Designing a nanobody against a putative Se/S carrier protein from Vagococcus

The surface this nanobody covers is made of one face of a helix, parts of the neighbouring strands and several loops. It belongs to a putative Se/S carrier protein-like domain-containing protein from Vagococcus, and the sequence shown may be just one domain of it.

Target: MNEYYLLSFDSTHQAIKSETLLKGTDYTFRLIPTPGEITAGCGLTLKTEQDVHAIVDFLKERSITWHGLYQVISESGTKVYQEIK

Starting nanobody: QVQLVESGGGLVQAGGSLRLSCTASGYISSITVMAWYRQAPGKERELVAAITSEGLTFYADSVKGRFTISRDNTKNTVSLQMDSLKPEDTAVYYCNADVRRPSTGRYEEFWGQGTQVTVSS

Predicted starting complex, target first:
Amino acid sequence: MNEYYLLSFDSTHQAIKSETLLKGTDYTFRLIPTPGEITAGCGLTLKTEQDVHAIVDFLKERSITWHGLYQVISESGTKVYQEIK
Amino acid sequence: QVQLVESGGGLVQAGGSLRLSCTASGYISSITVMAWYRQAPGKERELVAAITSEGLTFYADSVKGRFTISRDNTKNTVSLQMDSLKPEDTAVYYCNADVRRPSTGRYEEFWGQGTQVTVSS
């Protein structure tokens, strides 16, 4: 069972700021091209396999805004994208 | 409104260098990011490098260590130094600016006309 999270952004500015802030931490993440299956305001999306709520809380405390938060479950070659509220 | 004017494209041999420049004019005080994108024939446009108004940088994995983005705020110019060029870097390079409207918080993008970079083997 493969599971990861996506955090999409309203702007490239917020995505880059998020990357810079997170690089100072032990959190694991990558910026990837935004998948077509989710909505975003820019072409960069944060992907992580770790506890996404810890990352979200960290970014929120530092005034970062985002567009959407998604859980992605991939099994047997089928991906399901589920928005988290 | 923001206008972007690019320069510096051209033909270069593999292993060579080029420096692209992009100068912004108009309503530039609200620019939050200036960036370079590229598009090769038959491929989607991709973000190559970006620099924020605070000076934070981003580089695509394919160009890290070879390309350097810099910004001269006194001239409202962003530059992309491209070293160790490869044929795979051949593309039209576009300057891009993200603007955040202080009164509404809305984001808007502006694009340059594009400049061709061709890297021969």

Numbering runs sequentially along each chain and follows no antibody scheme. Every structure and outcome here is computed, and nothing was measured. Each design is compared with the working design, the best one up to that point.

1. Q: What does F58R/E109H do to the starting nanobody? The binder's F58, in CDR2, rests against target I16, E19, L31 and L44, while E109, in CDR3, has no lasting contact. A: The pair is predicted to be highly advantageous and becomes the working design. R58 keeps target I16 and L31 and forms a salt bridge with E19. H109 hydrogen-bonds to the backbone of target D10 and lies against G41. Both changes plausibly suit these acidic surroundings, so neither can claim the gain alone.

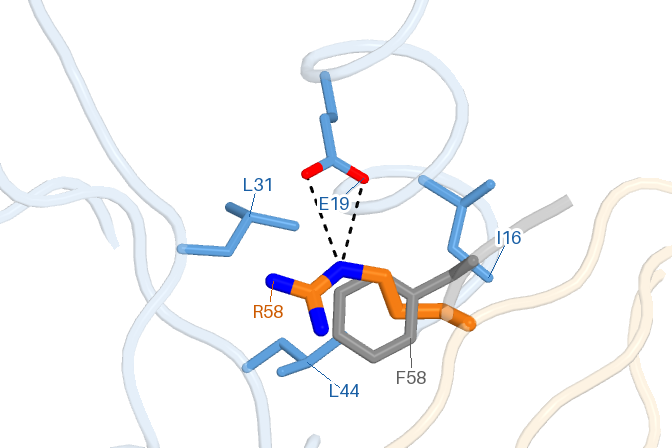
F58R beside target I16, E19, L31 and L44, with the old side chain gray, the new one orange and target residues blue. Here and below, any dashes link polar atoms that lie close in one sampled model; a bond that most other predictions lack is treated as absent in the text.

2. Q: How does V33S/E54Y/R58T/D98Y fare? The binder's V33 touches target H13, E54 has no regular partner, R58 pairs with target E19, and D98 hydrogen-bonds to target S11. A: It is predicted to be severely damaging. No reliable binding pose emerges, so new contacts cannot be read. Removing two polar anchors at once is a possible cause.

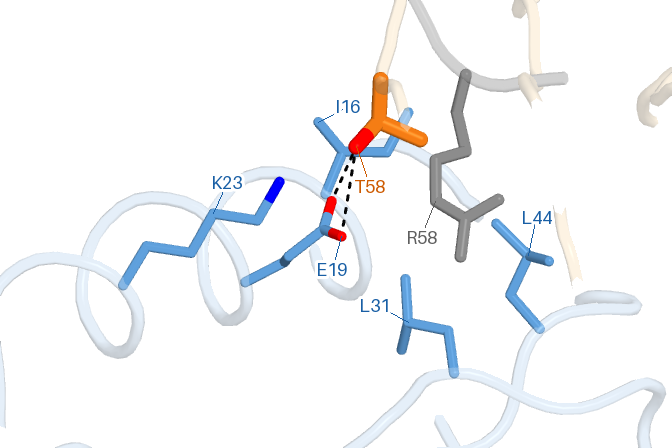
R58T with target I16, E19, K23, L31 and L44.

3. Q: What follows from T52D/D98E? The binder's T52, in CDR2, sits against target H13 and I16, and D98, in CDR3, bonds to target S11. A: The combination is predicted to be damaging. The longer E98 keeps target S11 and reaches T12, but D52 only grazes H13, and binder T32 loses H13 too. A carboxylate may be a poor substitute for threonine beside a nonpolar isoleucine.

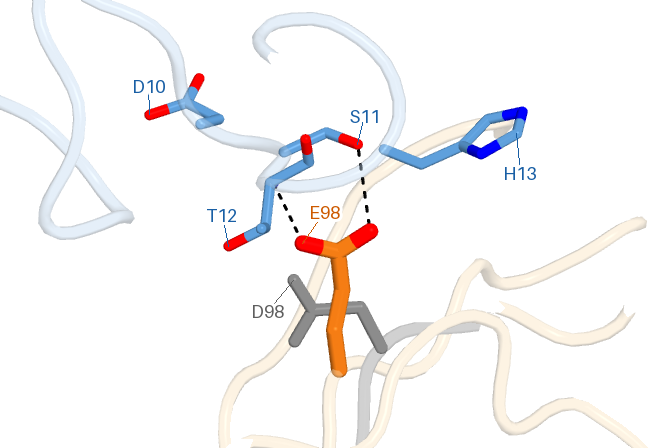
D98E with target D10, S11, T12 and H13.

4. Q: And T32D/A50G/E54T/R58G? The binder's T32 touches target H13, A50 brushes T12 and I16, and R58 spans I16, E19 and L31. Binder E54 has no firm contact. A: The prediction is that this set is very damaging, with no dependable placement on the target. Glycine at 58 gives up both the salt bridge and the nonpolar contact, though any of the four could contribute.

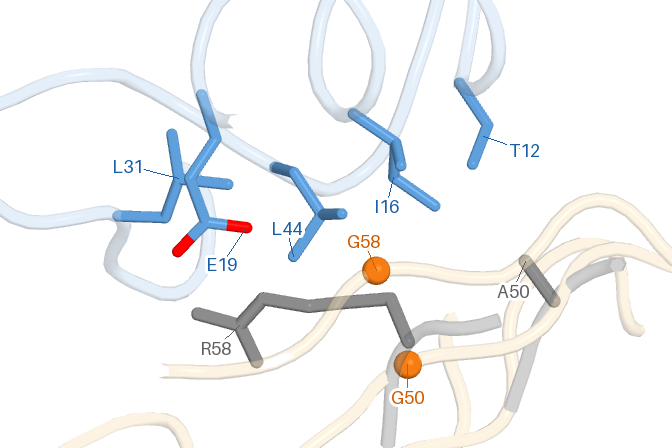
R58G and A50G with target T12, I16, E19, L31 and L44.

5. Q: What about Y107W alone? The binder's Y107, in CDR3, lies over target S11, H13 and Q14 and hydrogen-bonds to H13. A: Tryptophan is predicted to be advantageous and joins the working design. It loses that hydrogen bond but covers the same residues plus target D10, and binder E54 gains a bond to H13. The broader ring probably covers more of the junction between loop and helix.

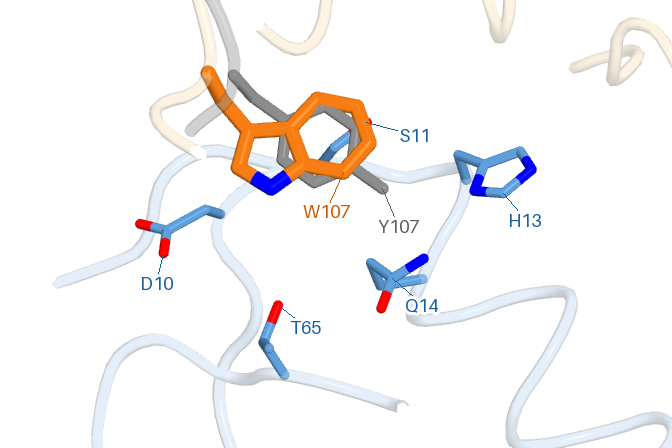
Y107W with target D10, S11, H13, Q14 and T65.

6. Q: How does T52D/D98E behave with W107 present? As before, binder T52 touches target H13 and I16, and binder D98 bonds to target S11. A: Here it is predicted to be strongly damaging. E98 adds hydrogen bonds to target T12, but D52 has no stable contact, and binder T32 and E54 lose their contacts with H13. Binder E44 also ends up near the like-charged target E37. The loosened grip on the helix seems to outweigh the new bonds.

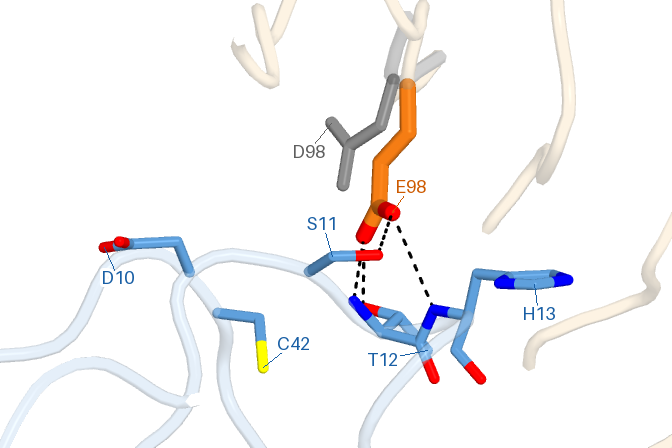
D98E with target D10, S11, T12, H13 and C42.

7. Q: What comes of V33A/M34Y/L56V/D98E? The binder's V33 touches target T12 and H13, L56 touches I16, and D98 bonds to S11. Binder M34 has no persistent partner. A: The set is predicted to be advantageous, and all four are carried forward. A33 keeps target H13, V56 keeps I16, and Y34 still has no regular contact. E98 hydrogen-bonds to target S11 and T12 and to the backbone of T12 and H13. A carboxylate suits the exposed backbone NH groups at the start of a helix, which may explain the gain, although the replacements are not separated. This also makes T52D the likelier culprit in designs 3 and 6.

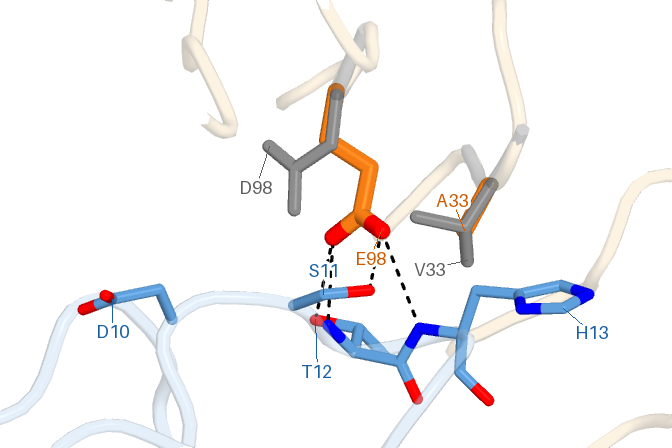
D98E and V33A with target D10, S11, T12 and H13.

8. Q: Does S53N matter? The binder's S53, in CDR2, only skims target H13. A: It is predicted to be tolerated, with no real change, and is not kept. N53 makes equally light contact, suggesting a position at the rim of the interface.

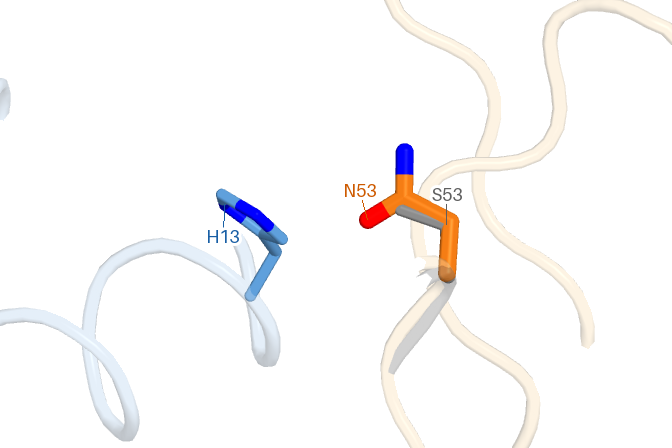
S53N with target H13.

9. Q: Where does R58Y/W107S lead? The binder's R58 lies along target I16, pairs with E19 and now bonds to the L31 backbone, while W107 covers target D10, S11 and Q14. A: These replacements are predicted to be damaging. Y58 touches target I16, L31 and L44 without either polar link, and S107 reaches only S11. Both losses may count.

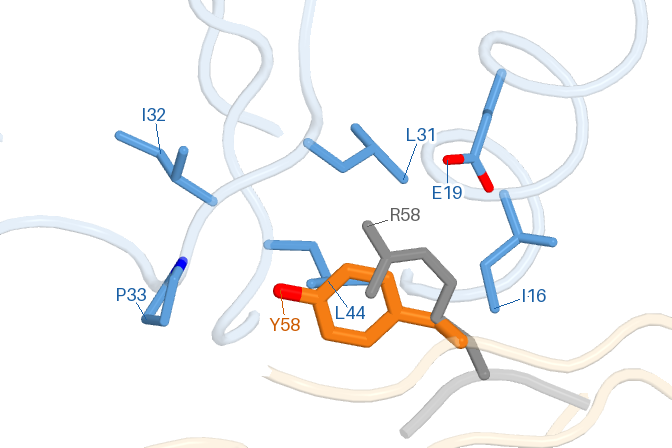
R58Y with target I16, E19, L31, I32, P33 and L44.

10. Q: What is the effect of R58N/R100Q? The binder's R58 engages target I16, E19 and L31, and R100, in CDR3, just brushes target T65. A: The pair is predicted to be tolerated, a neutral result that leaves the working design as it is. N58 touches target I16 and L44 and hydrogen-bonds to E19, while Q100 finds no regular partner. Binder D61 gains a salt bridge to target R30. A neutral hydrogen-bond donor can apparently serve E19 too, perhaps with help from that bridge.

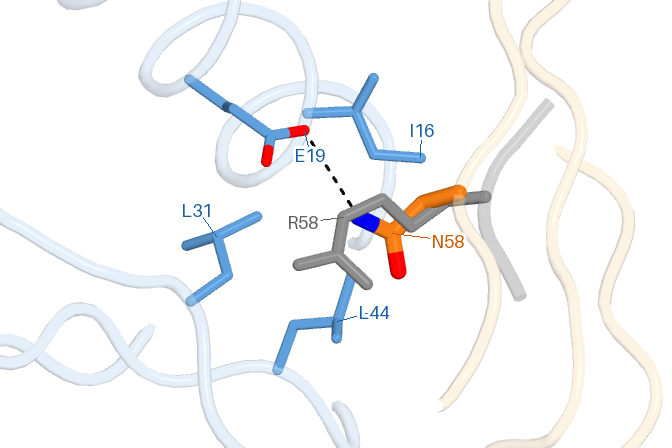
R58N with target I16, E19, L31 and L44.

11. Q: How about T52D/R58A/W107I/H109D? The binder's T52 meets target H13 and I16, R58 pairs with E19, W107 covers D10, S11 and Q14, and H109 bonds to the backbone of D10 and G41. A: Together they are predicted to be deeply damaging, and no trustworthy pose is found. Four interface positions change at once, so the cause cannot be narrowed down.

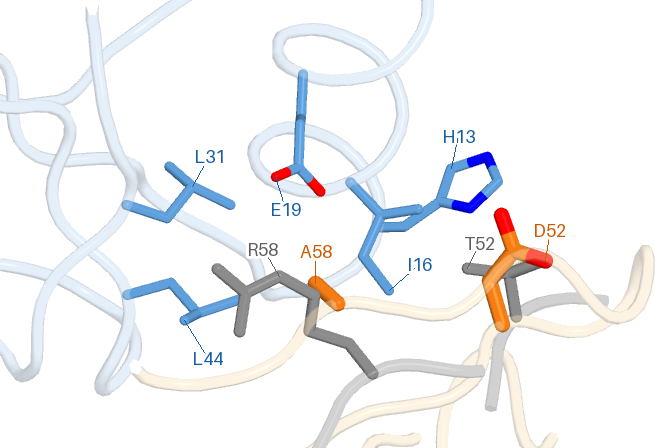
R58A and T52D with target H13, I16, E19, L31 and L44.

12. Q: What happens with A50H? The binder's A50, in CDR2, makes light contact with target T12 and I16. A: This single replacement is predicted to be severely damaging. The nanobody shifts, and H50 lands against target L44. Binder T32, L47 and T52 lose contact with target H13, G43 and I16, respectively. There seems to be too little room here for a ring.

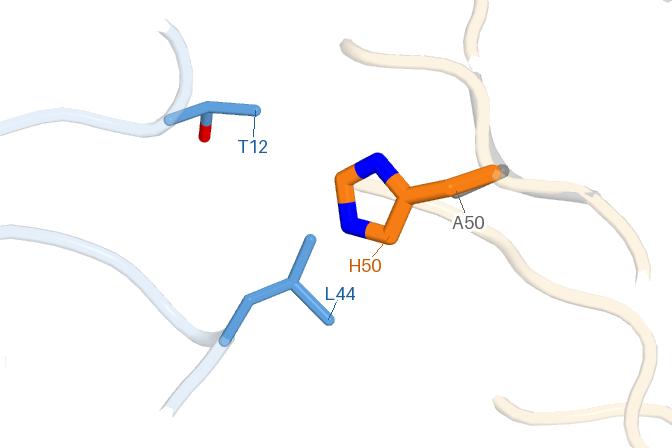
A50H with target T12 and L44, the old binder laid onto the new pose.

13. Q: What does V56D/R58M bring? The binder's V56 leans on target I16, and R58 engages target I16, E19 and L31. A: It is predicted to be damaging. D56 only grazes target I16 and T20, and M58 touches I16, L31 and L44 but not E19. Putting charge beside I16 and leaving E19 unpaired are both plausible costs.

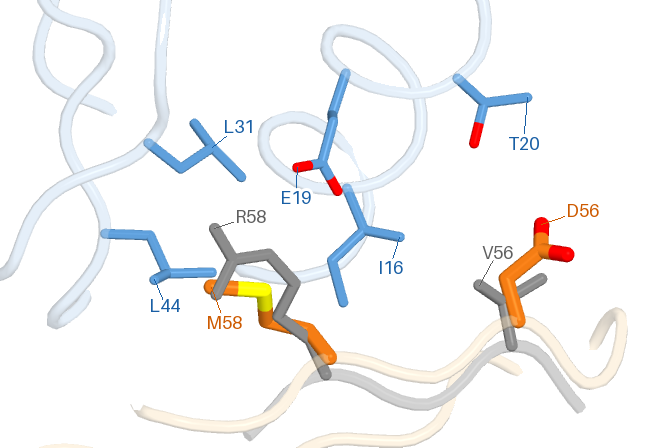
R58M and V56D with target I16, E19, T20, L31 and L44.

14. Q: What if W107Y restores the original tyrosine? The binder's W107 covers target D10, S11 and Q14. A: The reversal is predicted to be tolerated, making little difference, and W107 stays. Y107 keeps target S11 and Q14, while binder E98 loses one bond to T12. Tryptophan's edge in design 5 evidently depends on context, and the contacts do not fully explain why.

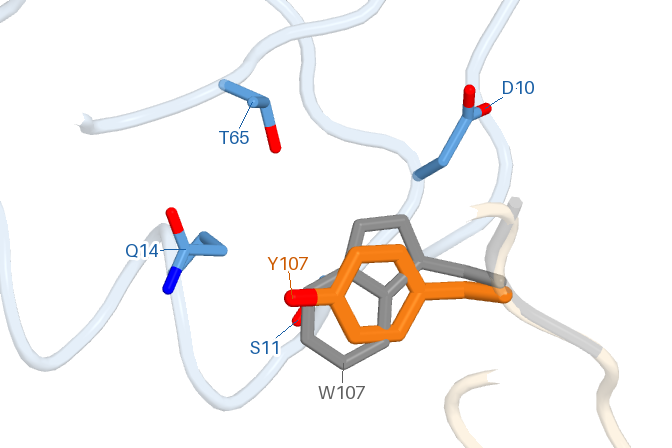
W107Y with target D10, S11, Q14 and T65.

15. Q: How does E54D/R58A compare? The binder's E54 hydrogen-bonds to target H13, and R58 engages target I16, E19 and L31. A: Shortening both is predicted to be damaging. D54 no longer holds target H13, and A58 retains only I16. The salt bridge from binder D61 to target R30 reappears, but apparently cannot offset the lost polar contacts.

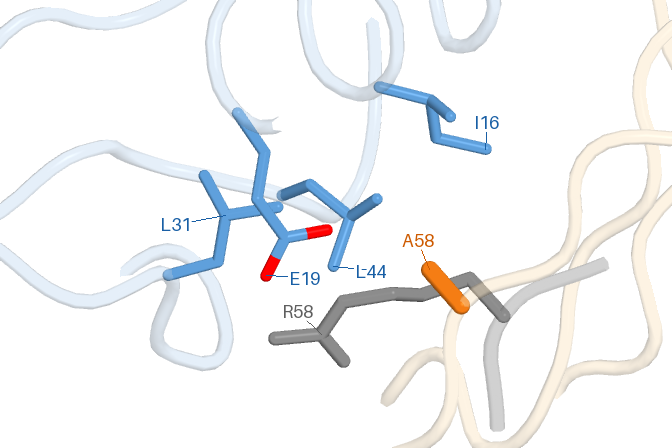
R58A with target I16, E19, L31 and L44.

16. Q: What results from T32R/T52I/V56N/E98Y? The binder's T32, T52 and V56 line target H13 and I16, and E98 bonds to S11, T12 and H13. A: The set is predicted to be highly damaging and yields no credible pose. Crowding around target H13 and loss of the binder's carboxylate are possible reasons, neither tested alone.

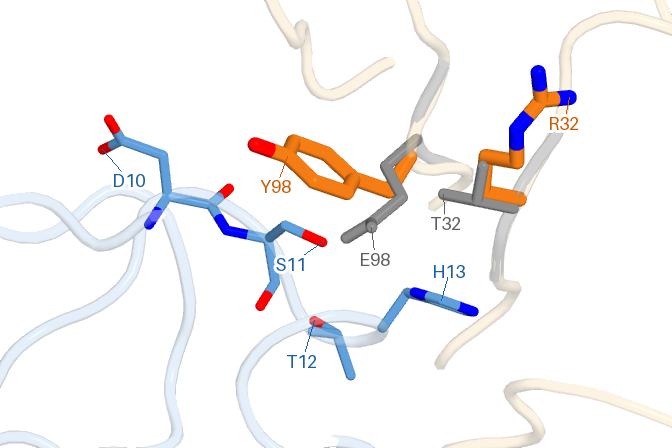
E98Y and T32R with target D10, S11, T12 and H13, the variant laid onto the earlier design's pose.

The best overall is design 7, which carries V33A/M34Y/L56V/F58R/D98E/Y107W/E109H. It is predicted to be highly advantageous relative to the start, and its interface is modelled with confidence.

Final nanobody: QVQLVESGGGLVQAGGSLRLSCTASGYISSITAYAWYRQAPGKERELVAAITSEGVTRYADSVKGRFTISRDNTKNTVSLQMDSLKPEDTAVYYCNAEVRRPSTGRWEHFWGQGTQVTVSS

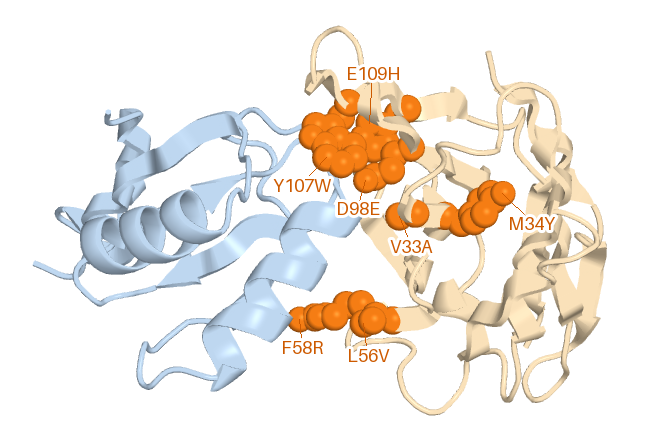
The final complex, with the target pale blue, the binder pale orange and side chains that differ from the start as orange spheres.

What does this target want from a binder? At the start of its helix, the predictions favor a carboxylate at binder position 98, with glutamate reaching target S11, T12 and H13. They favor a large aromatic at 107 over target S11 and Q14. The best design also uses H109 to bond to the target's loop backbone, and framework Y37 and L47 to meet target G43 and L44.

Along the helix, the predictions favor compact, uncharged side chains at binder 32, 33, 50, 52 and 56, around target H13 and I16, with binder E54 bonding to H13. Position 58 appears to want a donor for target E19, either arginine or possibly asparagine, though it was never changed alone. Binder 53 and 100 look more forgiving. The clearest thing to avoid is bulk at 50. Aspartate at 52 or 56, tyrosine at 98, and replacements at 58 that leave target E19 unpaired also look unfavorable, although each was seen only alongside other changes.